The antibody in this design run covered a patch of a small glutaredoxin domain-containing protein from a viral metagenome. The patch took in the helical end of the chain, nearby strands and the loops beside them, and it mixed aromatic and aliphatic side chains with acidic and basic ones.

Target sequence: MEIPNPAPNEITVYSKSGCINCSKVKKLLKEKHFKFTIVDCDDFILEDKEYFLNFMKIKAGFLCKTFPMVFEDNLFIGGYEETIKYLDKILEFDETF

Starting antibody Fv, heavy and light variable domains: VH: EVQLVQSGAEVKKPGDSLKISCKGSGYSFSNAFIGWVRQKPGKGLEWMGIILAGRDSIRYSPSSLGQVSISVDKSISTAYLQWSSLKASDTAMYYCARFDIPPPLQGGDTMRSYWGQGTLVTVSS VL: QSVLTQPPSVSAAPGQKVTISCSGSNSNIGGHRVSWYQQLPETAPKLLIYENNKRQSGIPDRFSGSKSGTSATLGITGLQTGDEADYYCGTRDNSLSARVFGTGTKVTVL

The two are predicted to dock like this:
């Protein structure tokens, strides 16, 4: 089963069932009008968890076991708290520099 | 090492079109701000506009709005500044700048910025 | 003329401190974060300070920034001959819906 890469030019949320922070980040992105894609990881984890975690390690640059796993394009942002911080910087982009 | 390389100097006449470029090495533009700054001879710095490259979100200064176009080609990590009809008052040094927003897990609060070497545009009859 | 006003020049002896003011309004400095830029002679500008008081990577701690009300200040301690440059403040302005640079300040080391 092939795991999708992060979507180009938008935010990708790797999500699983029963993940409160996954629901929170989806709600946040929707409320802030960000374009995003959801990858449901339940089946990937069930099929081969070690393979899934290694895929994410390659994409994120380190071993990450905590959901959600959020990317913009190919850049790993992190989980829910990191996504809040990152979006605040994006929404204030005239303030960043 | 990230490097921004701008296209070479231009000598043009009023009414000419022009597109100058700013090519970055290496990375995807998806979380970078790319800005264009001009400096007329003997004058200070002036923002022309800023683009959030990953989302094609652009903000122009009032003096640039409707006068020039900012764009990016992410496939070749290149930003552009383009005029359809140059004026003598467009004579200036044009700098591009890249400002990277580090993700919280990959650089924390430290921002990095990079500037191109400048492109001198001379518009005279 | 810019909505952000800086003194045209400041000067001091090597090793001393200079401060550069940037005066604005509620439309800009009063509601937005301030950046500072250095432009050495015949070179591209370089970001020194962003978000009022944060130094960019590689900038020594003898450069500092602060903001109070509608004014911002860049401080340079331990002044060196290599600090001779033009310095610009920058911020967003609500009326212009854009970022603006200040009028610029030439620092001279005596």
């Amino acid at each position: 089963m092939e795991i999708p890469n992060p979507a180009p030019n938008e935010i990708t949320v790797y999500s699983k069932s029963g993940c409160i922070n996954c629901s929170k980040v989806k709600k946040l992105l929707k409320e802030k009008h960000f374009k995003f894609t959801i990858v449901d990881c339940d089946d990937f984890i069930l099929e081969d968890k070690e393979y899934f975690l290694n895929f994410m390690k390659i994409k994120a640059g380190f071993l990450c076991k905590t959901f959600p796993m959020v990317f913009e394009d190919n850049l790993f942002i992190g989980g829910y708290e990191e996504t809040i911080k990152y979006l605040d910087k994006i929404l204030e982009f005239d303030e960043t520099f | 090492e990230v490097q921004l390389v701008q296209s070479g100097a231009e000598v043009k006449k009023p009414g000419d079109s022009l597109k100058i470029s700013c090519k970055g090495s290496g990375y995807s533009f998806s979380n970078a701000f790319i800005g264009w700054v001009r400096q007329k001879p003997g004058k200070g710095l002036e923002w022309m506009g800023i683009i959030l490259a990953g989302r094609d979100s652009i903000r122009y200064s009032p003096s640039s709005l409707g006068q020039v176009s900012i764009s990016v080609d992410k496939s070749i990590s290149t930003a552009y500044l383009q005029w359809s009809s140059l004026k003598a008052s467009d004579t200036a040094m044009y700098y591009c700048a890249r400002f990277d927003i580090p993700p919280p897990l990959q650089g924390g609060d430290t921002m990095r910025s990079y500037w191109g070497q400048g492109t001198l545009v001379t518009v005279s009859s | 003329q810019s909505v952000l006003t800086q003194p045209p020049s400041v000067s001091a002896a090597p090793g001393q401190k200079v401060t550069i003011s940037c005066s604005g309004s509620n439309s800009n400095i009063g509601g937005h974060r301030v950046s500072w830029y250095q432009q050495l002679p015949e070179t591209a500008p370089k970001l020194l300070i962003y978000e009022n008081n944060k130094r960019q990577s590689g900038i020594p701690d003898r450069f500092s920034g602060s903001k109070s009300g509608t004014s911002a200040t860049l401080g340079i301690t331990g002044l060196q001959t290599g600090d001779e440059a033009d310095y610009y403040c920058g911020t967003r302005d609500n009326s212009l819906s854009a970022r603006v640079f200040g009028t610029g300040t030439k620092v001279t080391v005596l």

All structures and binding effects described here were calculated, and only experiments could confirm them. Binder residues carry the prefix H: or L: for the heavy or light chain, numbered sequentially along each chain, while target residues have no prefix. A script chose the mutations, and each step was compared with the baseline, the best design up to that point. The first baseline was the starting antibody, which could not be placed on the target with any certainty.

Step 1 made H:R59K in CDR-H2, and the prediction was essentially unchanged. Lysine kept the positive charge of arginine but offered fewer hydrogen-bond donors. Neither version settled into a reliable binding position, so there were no contacts to compare, and the mutation was set aside.

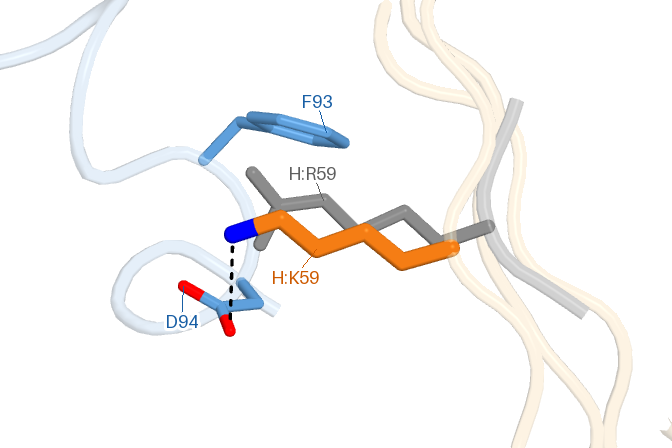
H:R59K near target F93 and D94, with the old side chain in gray, the new one in orange and target residues in blue. Throughout, dashed lines are the polar contacts of just the one model drawn; some don't hold up in repeat predictions, and the text doesn't count them.

Step 2 made L:E51T in CDR-L2 and came out level with the baseline in the prediction. A negative charge gave way to a small, neutral hydroxyl side chain. The threonine found no consistent partner on the target, and the glutamate was kept.

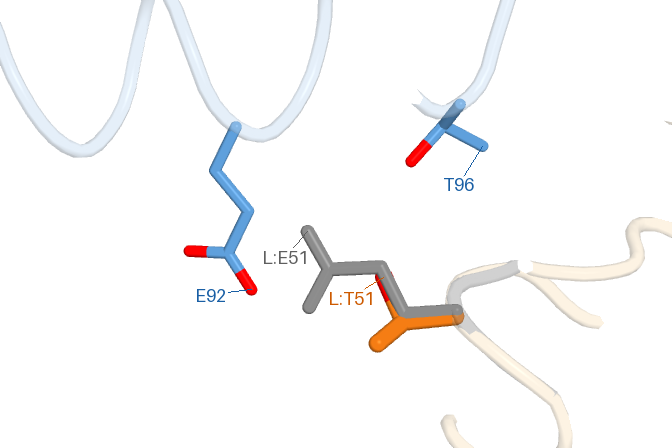
L:E51T with target E92 and T96, the old binder superimposed on the new pose.

Step 3 made L:R92M in CDR-L3, with no appreciable predicted effect. Methionine preserved a long, flexible side chain while removing the charge, but it made no lasting contact with the target. The starting antibody remained the baseline.

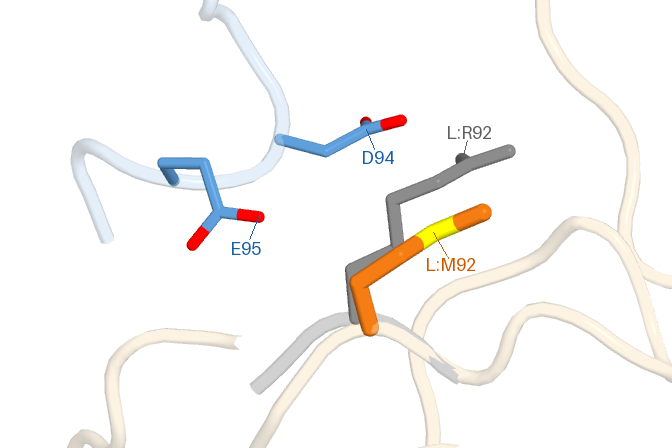
L:R92M near target D94 and E95.

Step 4 made H:P103F in CDR-H3, and the variant was expected to bind about as well as the baseline. The phenylalanine lay against L75, F76, I77 and Y86, a hydrophobic group that was a chemically reasonable home for an aromatic ring. These contacts did not translate into a better design overall, and the proline stayed.

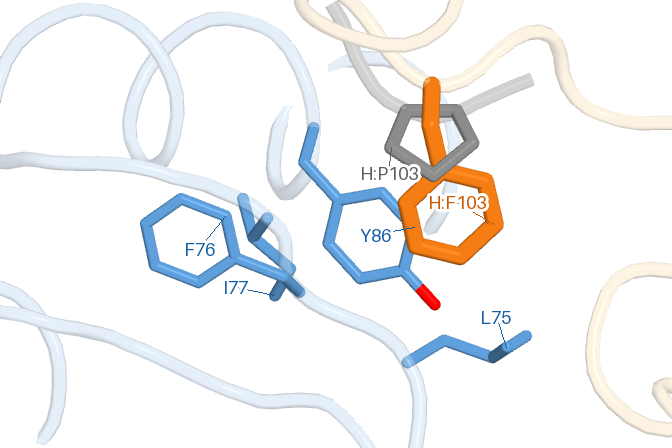
H:P103F with target L75, F76, I77 and Y86.

Step 5 made H:I50F in CDR-H2, and the predicted effect was neutral. The larger aromatic side chain did not engage the target in any consistent way, so it was not retained. With a baseline that had no settled position, such a tie said little about what the site would prefer in a formed interface.

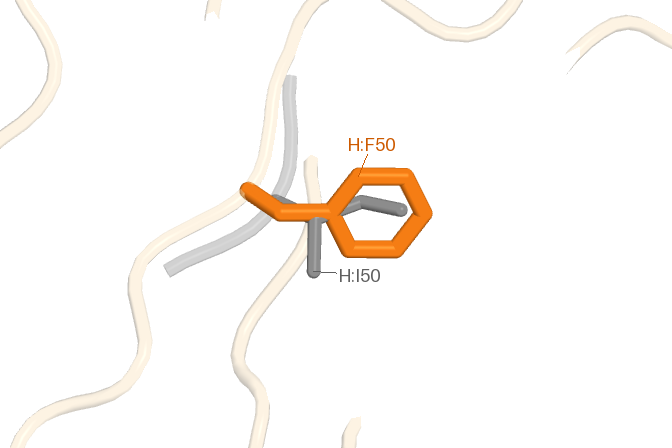
H:I50F, with the old binder superimposed on the new pose and no target residue near enough to draw.

Step 6 made H:G54A in CDR-H2 and came out far ahead in the prediction. The antibody now took up a defined position, with the alanine resting against F34 and its backbone hydrogen-bonded to the backbone of K35. Glycine could in principle have made the same hydrogen bond, so the methyl group probably helped in two other ways: by supplying a small hydrophobic contact and by restricting the loop to shapes suited to backbone pairing. This design became the baseline.

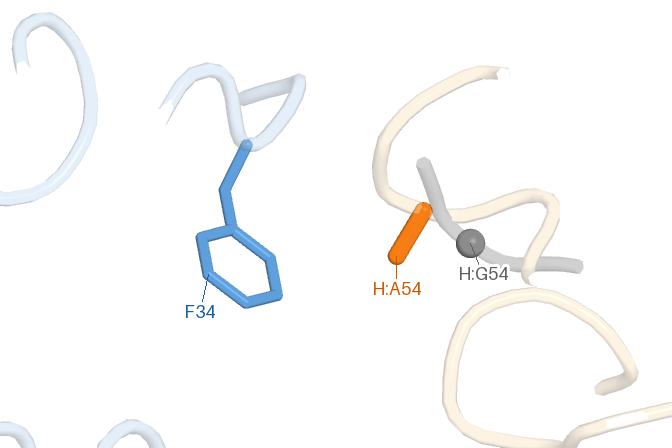
H:G54A beside target F34, the old binder superimposed on the new pose.

Step 7 made H:S28G in CDR-H1, and the predicted effect was negative. The serine had hydrogen-bonded to N9 and E72 and touched D73, whereas glycine managed only a backbone hydrogen bond to D73. The bond between H:N31 and Y86 disappeared too. The serine hydroxyl appeared to help anchor the loop on this polar part of the target, and it was kept.

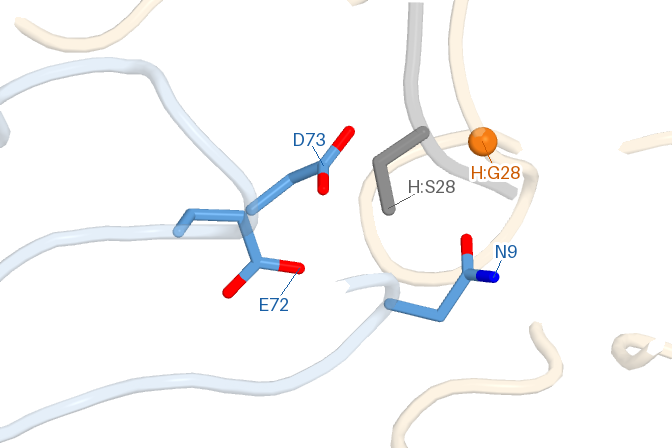
H:S28G with target N9, E72 and D73.

Step 8 made H:I50V in CDR-H2, and the variant was expected to be a much weaker binder. The isoleucine had been in contact with F97, the target's last residue. With valine, just one carbon smaller, the complex could no longer be modelled reliably. That contact alone hardly explained so large a loss, which may have reflected how precarious this baseline's binding position was. The mutation was rejected.

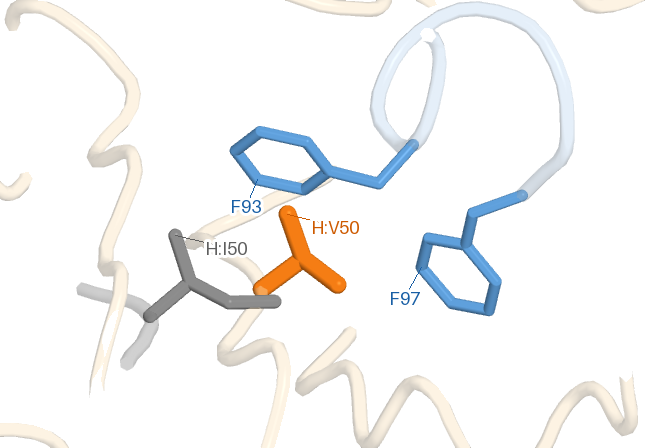
H:I50V near target F93 and F97.

Step 9 made H:I101V in CDR-H3 and fell far behind in the prediction. The isoleucine had sat against K89 and F93, on neighbouring turns of the target helix, where both the aromatic ring and the hydrocarbon stem of the lysine offered nonpolar surface. With valine, the antibody lost its defined position. The shorter side chain probably filled this space less well, and isoleucine was retained.

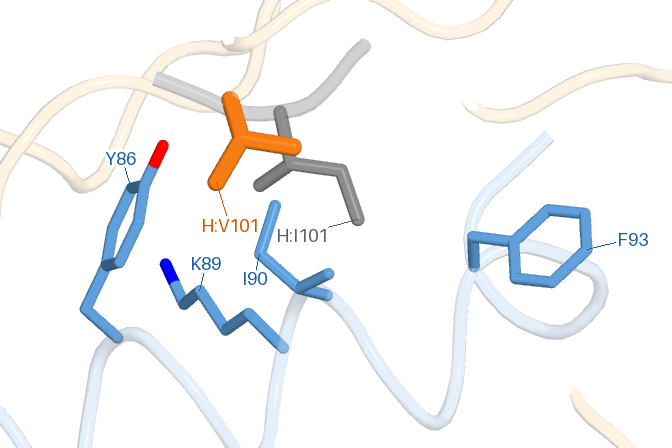
H:I101V with target Y86, K89, I90 and F93.

Step 10 made H:A54H in CDR-H2, with a strongly negative predicted effect. Alanine had touched F34 while pairing its backbone with K35, but the histidine variant had no dependable placement. An imidazole ring was probably too bulky for a spot where the two backbones came so close. Of glycine, alanine and histidine, only alanine had supported a defined complex, and it stayed.

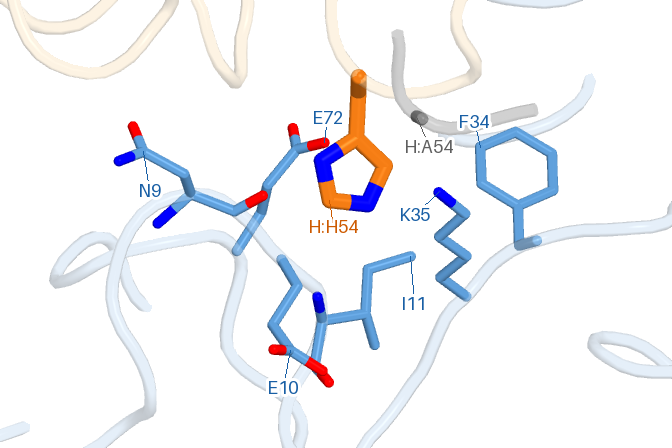
H:A54H among target N9, E10, I11, F34, K35 and E72.

Step 11 made H:S30T in CDR-H1, and a much weaker binder was predicted. Serine had hydrogen-bonded to E72 and to the backbone of N9. Threonine still touched both residues but formed neither bond, and the antibody shifted on the target. H:I50 and H:R59 gained contact with F93, and L:H32 gained a hydrogen bond to E95. Against this, the backbone pairing of H:A54 with K35 was lost, as were the salt bridge from H:R55 to D94 and the contact of H:F33 with D94. The extra methyl group seemed to fit poorly here, and the serine was kept.

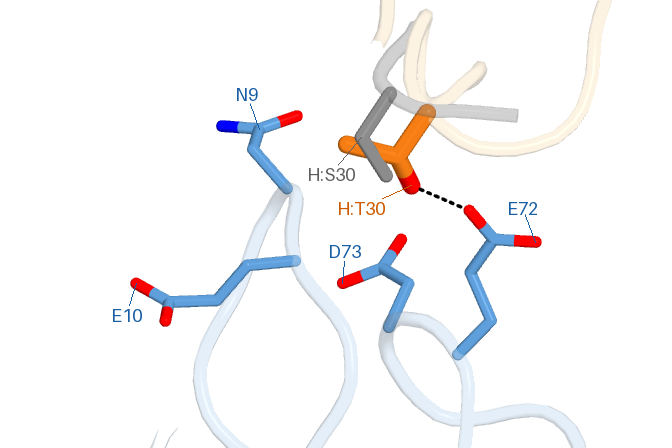
H:S30T with target N9, E10, E72 and D73.

Step 12 made H:P104D in CDR-H3 and came out far behind in the prediction. The proline had rested on K85 and Y86, and without it the binding position became uncertain. Although K85 might have offered aspartate a salt bridge, the mutation removed a rigid, nonpolar ring and put a negative charge in the neighbourhood of E82. Either change could have been costly, and the baseline stood.

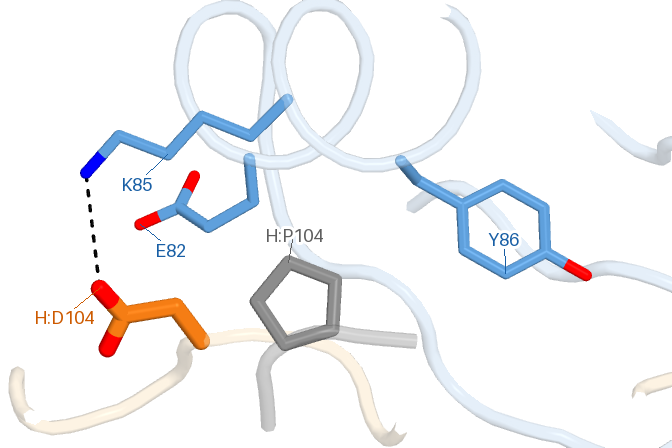
H:P104D near target E82, K85 and Y86.

Step 13 made H:D109L in CDR-H3, and the predicted effect was positive. Aspartate had only grazed K89, whereas leucine settled against both Y86 and K89. This part of the helix seemed to suit a hydrophobic partner better than an opposite charge. Elsewhere, H:L52 gained contact with D94 and H:P104 with E82, although L:R33 came close to the similarly charged K89. The leucine was carried forward in the new baseline.

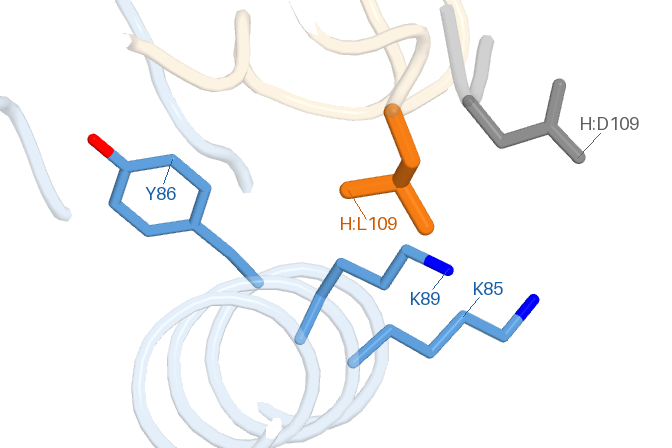
H:D109L with target K85, Y86 and K89.

Step 14 made H:P104Y in CDR-H3, and the variant was expected to bind far more weakly. In this baseline the proline lay against E82 and Y86, and tyrosine left the complex without a well-defined arrangement. A small charged residue and a large aromatic one had now both fared badly here, which suggested that proline's compact shape and its constraint on the backbone mattered. It was retained.

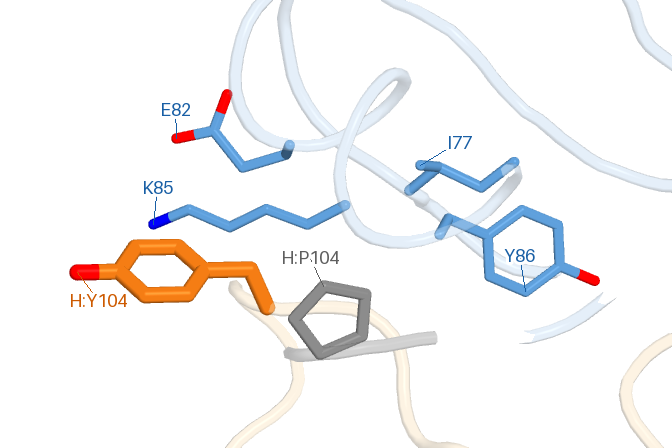
H:P104Y with target I77, E82, K85 and Y86.

Step 15 combined H:N31L in CDR-H1 with H:R59K in CDR-H2, and the pair came out ahead in the prediction. Asparagine had touched E72 and hydrogen-bonded to Y86. Leucine gave up that bond but fitted among I11, F34, E72 and Y86, a largely hydrophobic setting. The lysine preserved the arginine's salt bridge and backbone hydrogen bond with D94, while its close packing moved from D94 to F97.

Elsewhere, H:I101 gained both packing and a backbone hydrogen bond with Y86, while H:S30 lost its bond to E72 and H:A54 its contact with F34. Burial of the leucine was a plausible source of the gain, but the credit could not be divided, because H:R59K had been tried alone only in the unsettled starting antibody. Both mutations entered the baseline.

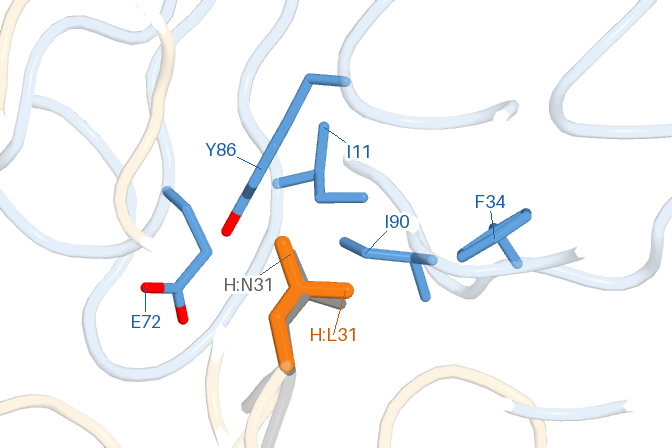
H:N31L among target I11, F34, E72, Y86 and I90.

Step 16 made H:I50V in CDR-H2, and the variant was expected to be a stronger binder. Valine touched F97 just as isoleucine had, so the contacts did not explain the gain. The same mutation had been strongly unfavourable in step 8, before H:D109L, H:N31L and H:R59K were present. Those changes may have secured the interface enough for a smaller residue to fit well, and the reversal showed how much a mutation's predicted effect could depend on its background. The valine was kept.

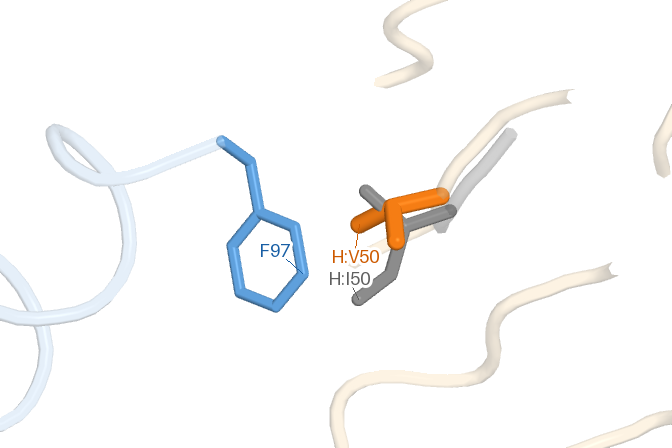
H:I50V beside target F97.

This design was the best of the run. It carried H:N31L, H:I50V, H:G54A, H:R59K and H:D109L with an unchanged light chain, had a confidently modelled interface, and came out far ahead of the starting antibody in the prediction.

Final sequence: VH: EVQLVQSGAEVKKPGDSLKISCKGSGYSFSLAFIGWVRQKPGKGLEWMGVILAARDSIKYSPSSLGQVSISVDKSISTAYLQWSSLKASDTAMYYCARFDIPPPLQGGLTMRSYWGQGTLVTVSS VL: QSVLTQPPSVSAAPGQKVTISCSGSNSNIGGHRVSWYQQLPETAPKLLIYENNKRQSGIPDRFSGSKSGTSATLGITGLQTGDEADYYCGTRDNSLSARVFGTGTKVTVL

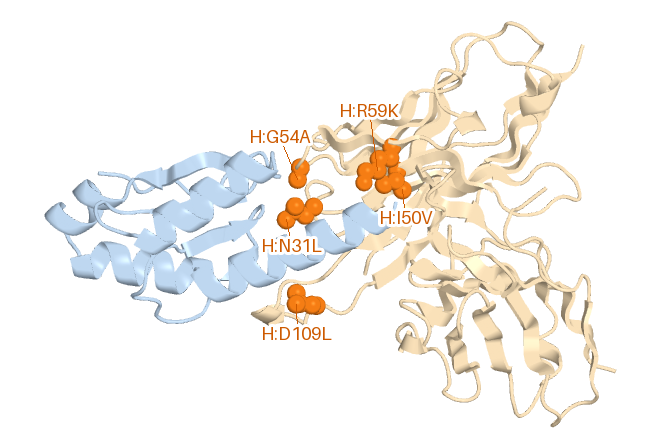
The whole final complex, with the target in pale blue, the binder in pale orange and the side chains that differ from the start as orange spheres.

Taken together, the predictions favoured a binder that covered the target's exposed hydrophobic surface with closely fitting nonpolar side chains. Along the helix, this meant isoleucine at H:101 against Y86, K89, I90 and F93, and leucine at H:109 against K85, Y86 and K89, with proline at H:104 beside E82 and Y86. Leucine at H:31, adopted together with lysine at H:59, reached I11 and F34. H:F33, which was never varied, covered I90, F93 and F97. Valine at H:50 also met F97, but was preferred to isoleucine only after the other mutations were in place.

Around this core, the predictions favoured small residues where the antibody approached the target's loops: serines at H:28 and H:30 near N9 and E72, and alanine at H:54 for backbone pairing with K35. Salt bridges completed the modelled interface, from H:R55 and H:K59 to D94, H:D56 to K35, L:E51 to K89 and L:R33 to E92, though their individual contributions were not isolated. The changes to avoid, by these predictions, were glycine at H:28 or H:54, added bulk at H:30 or H:54, a shorter side chain at H:101, aspartate at H:109, and a charged or aromatic replacement for the proline at H:104.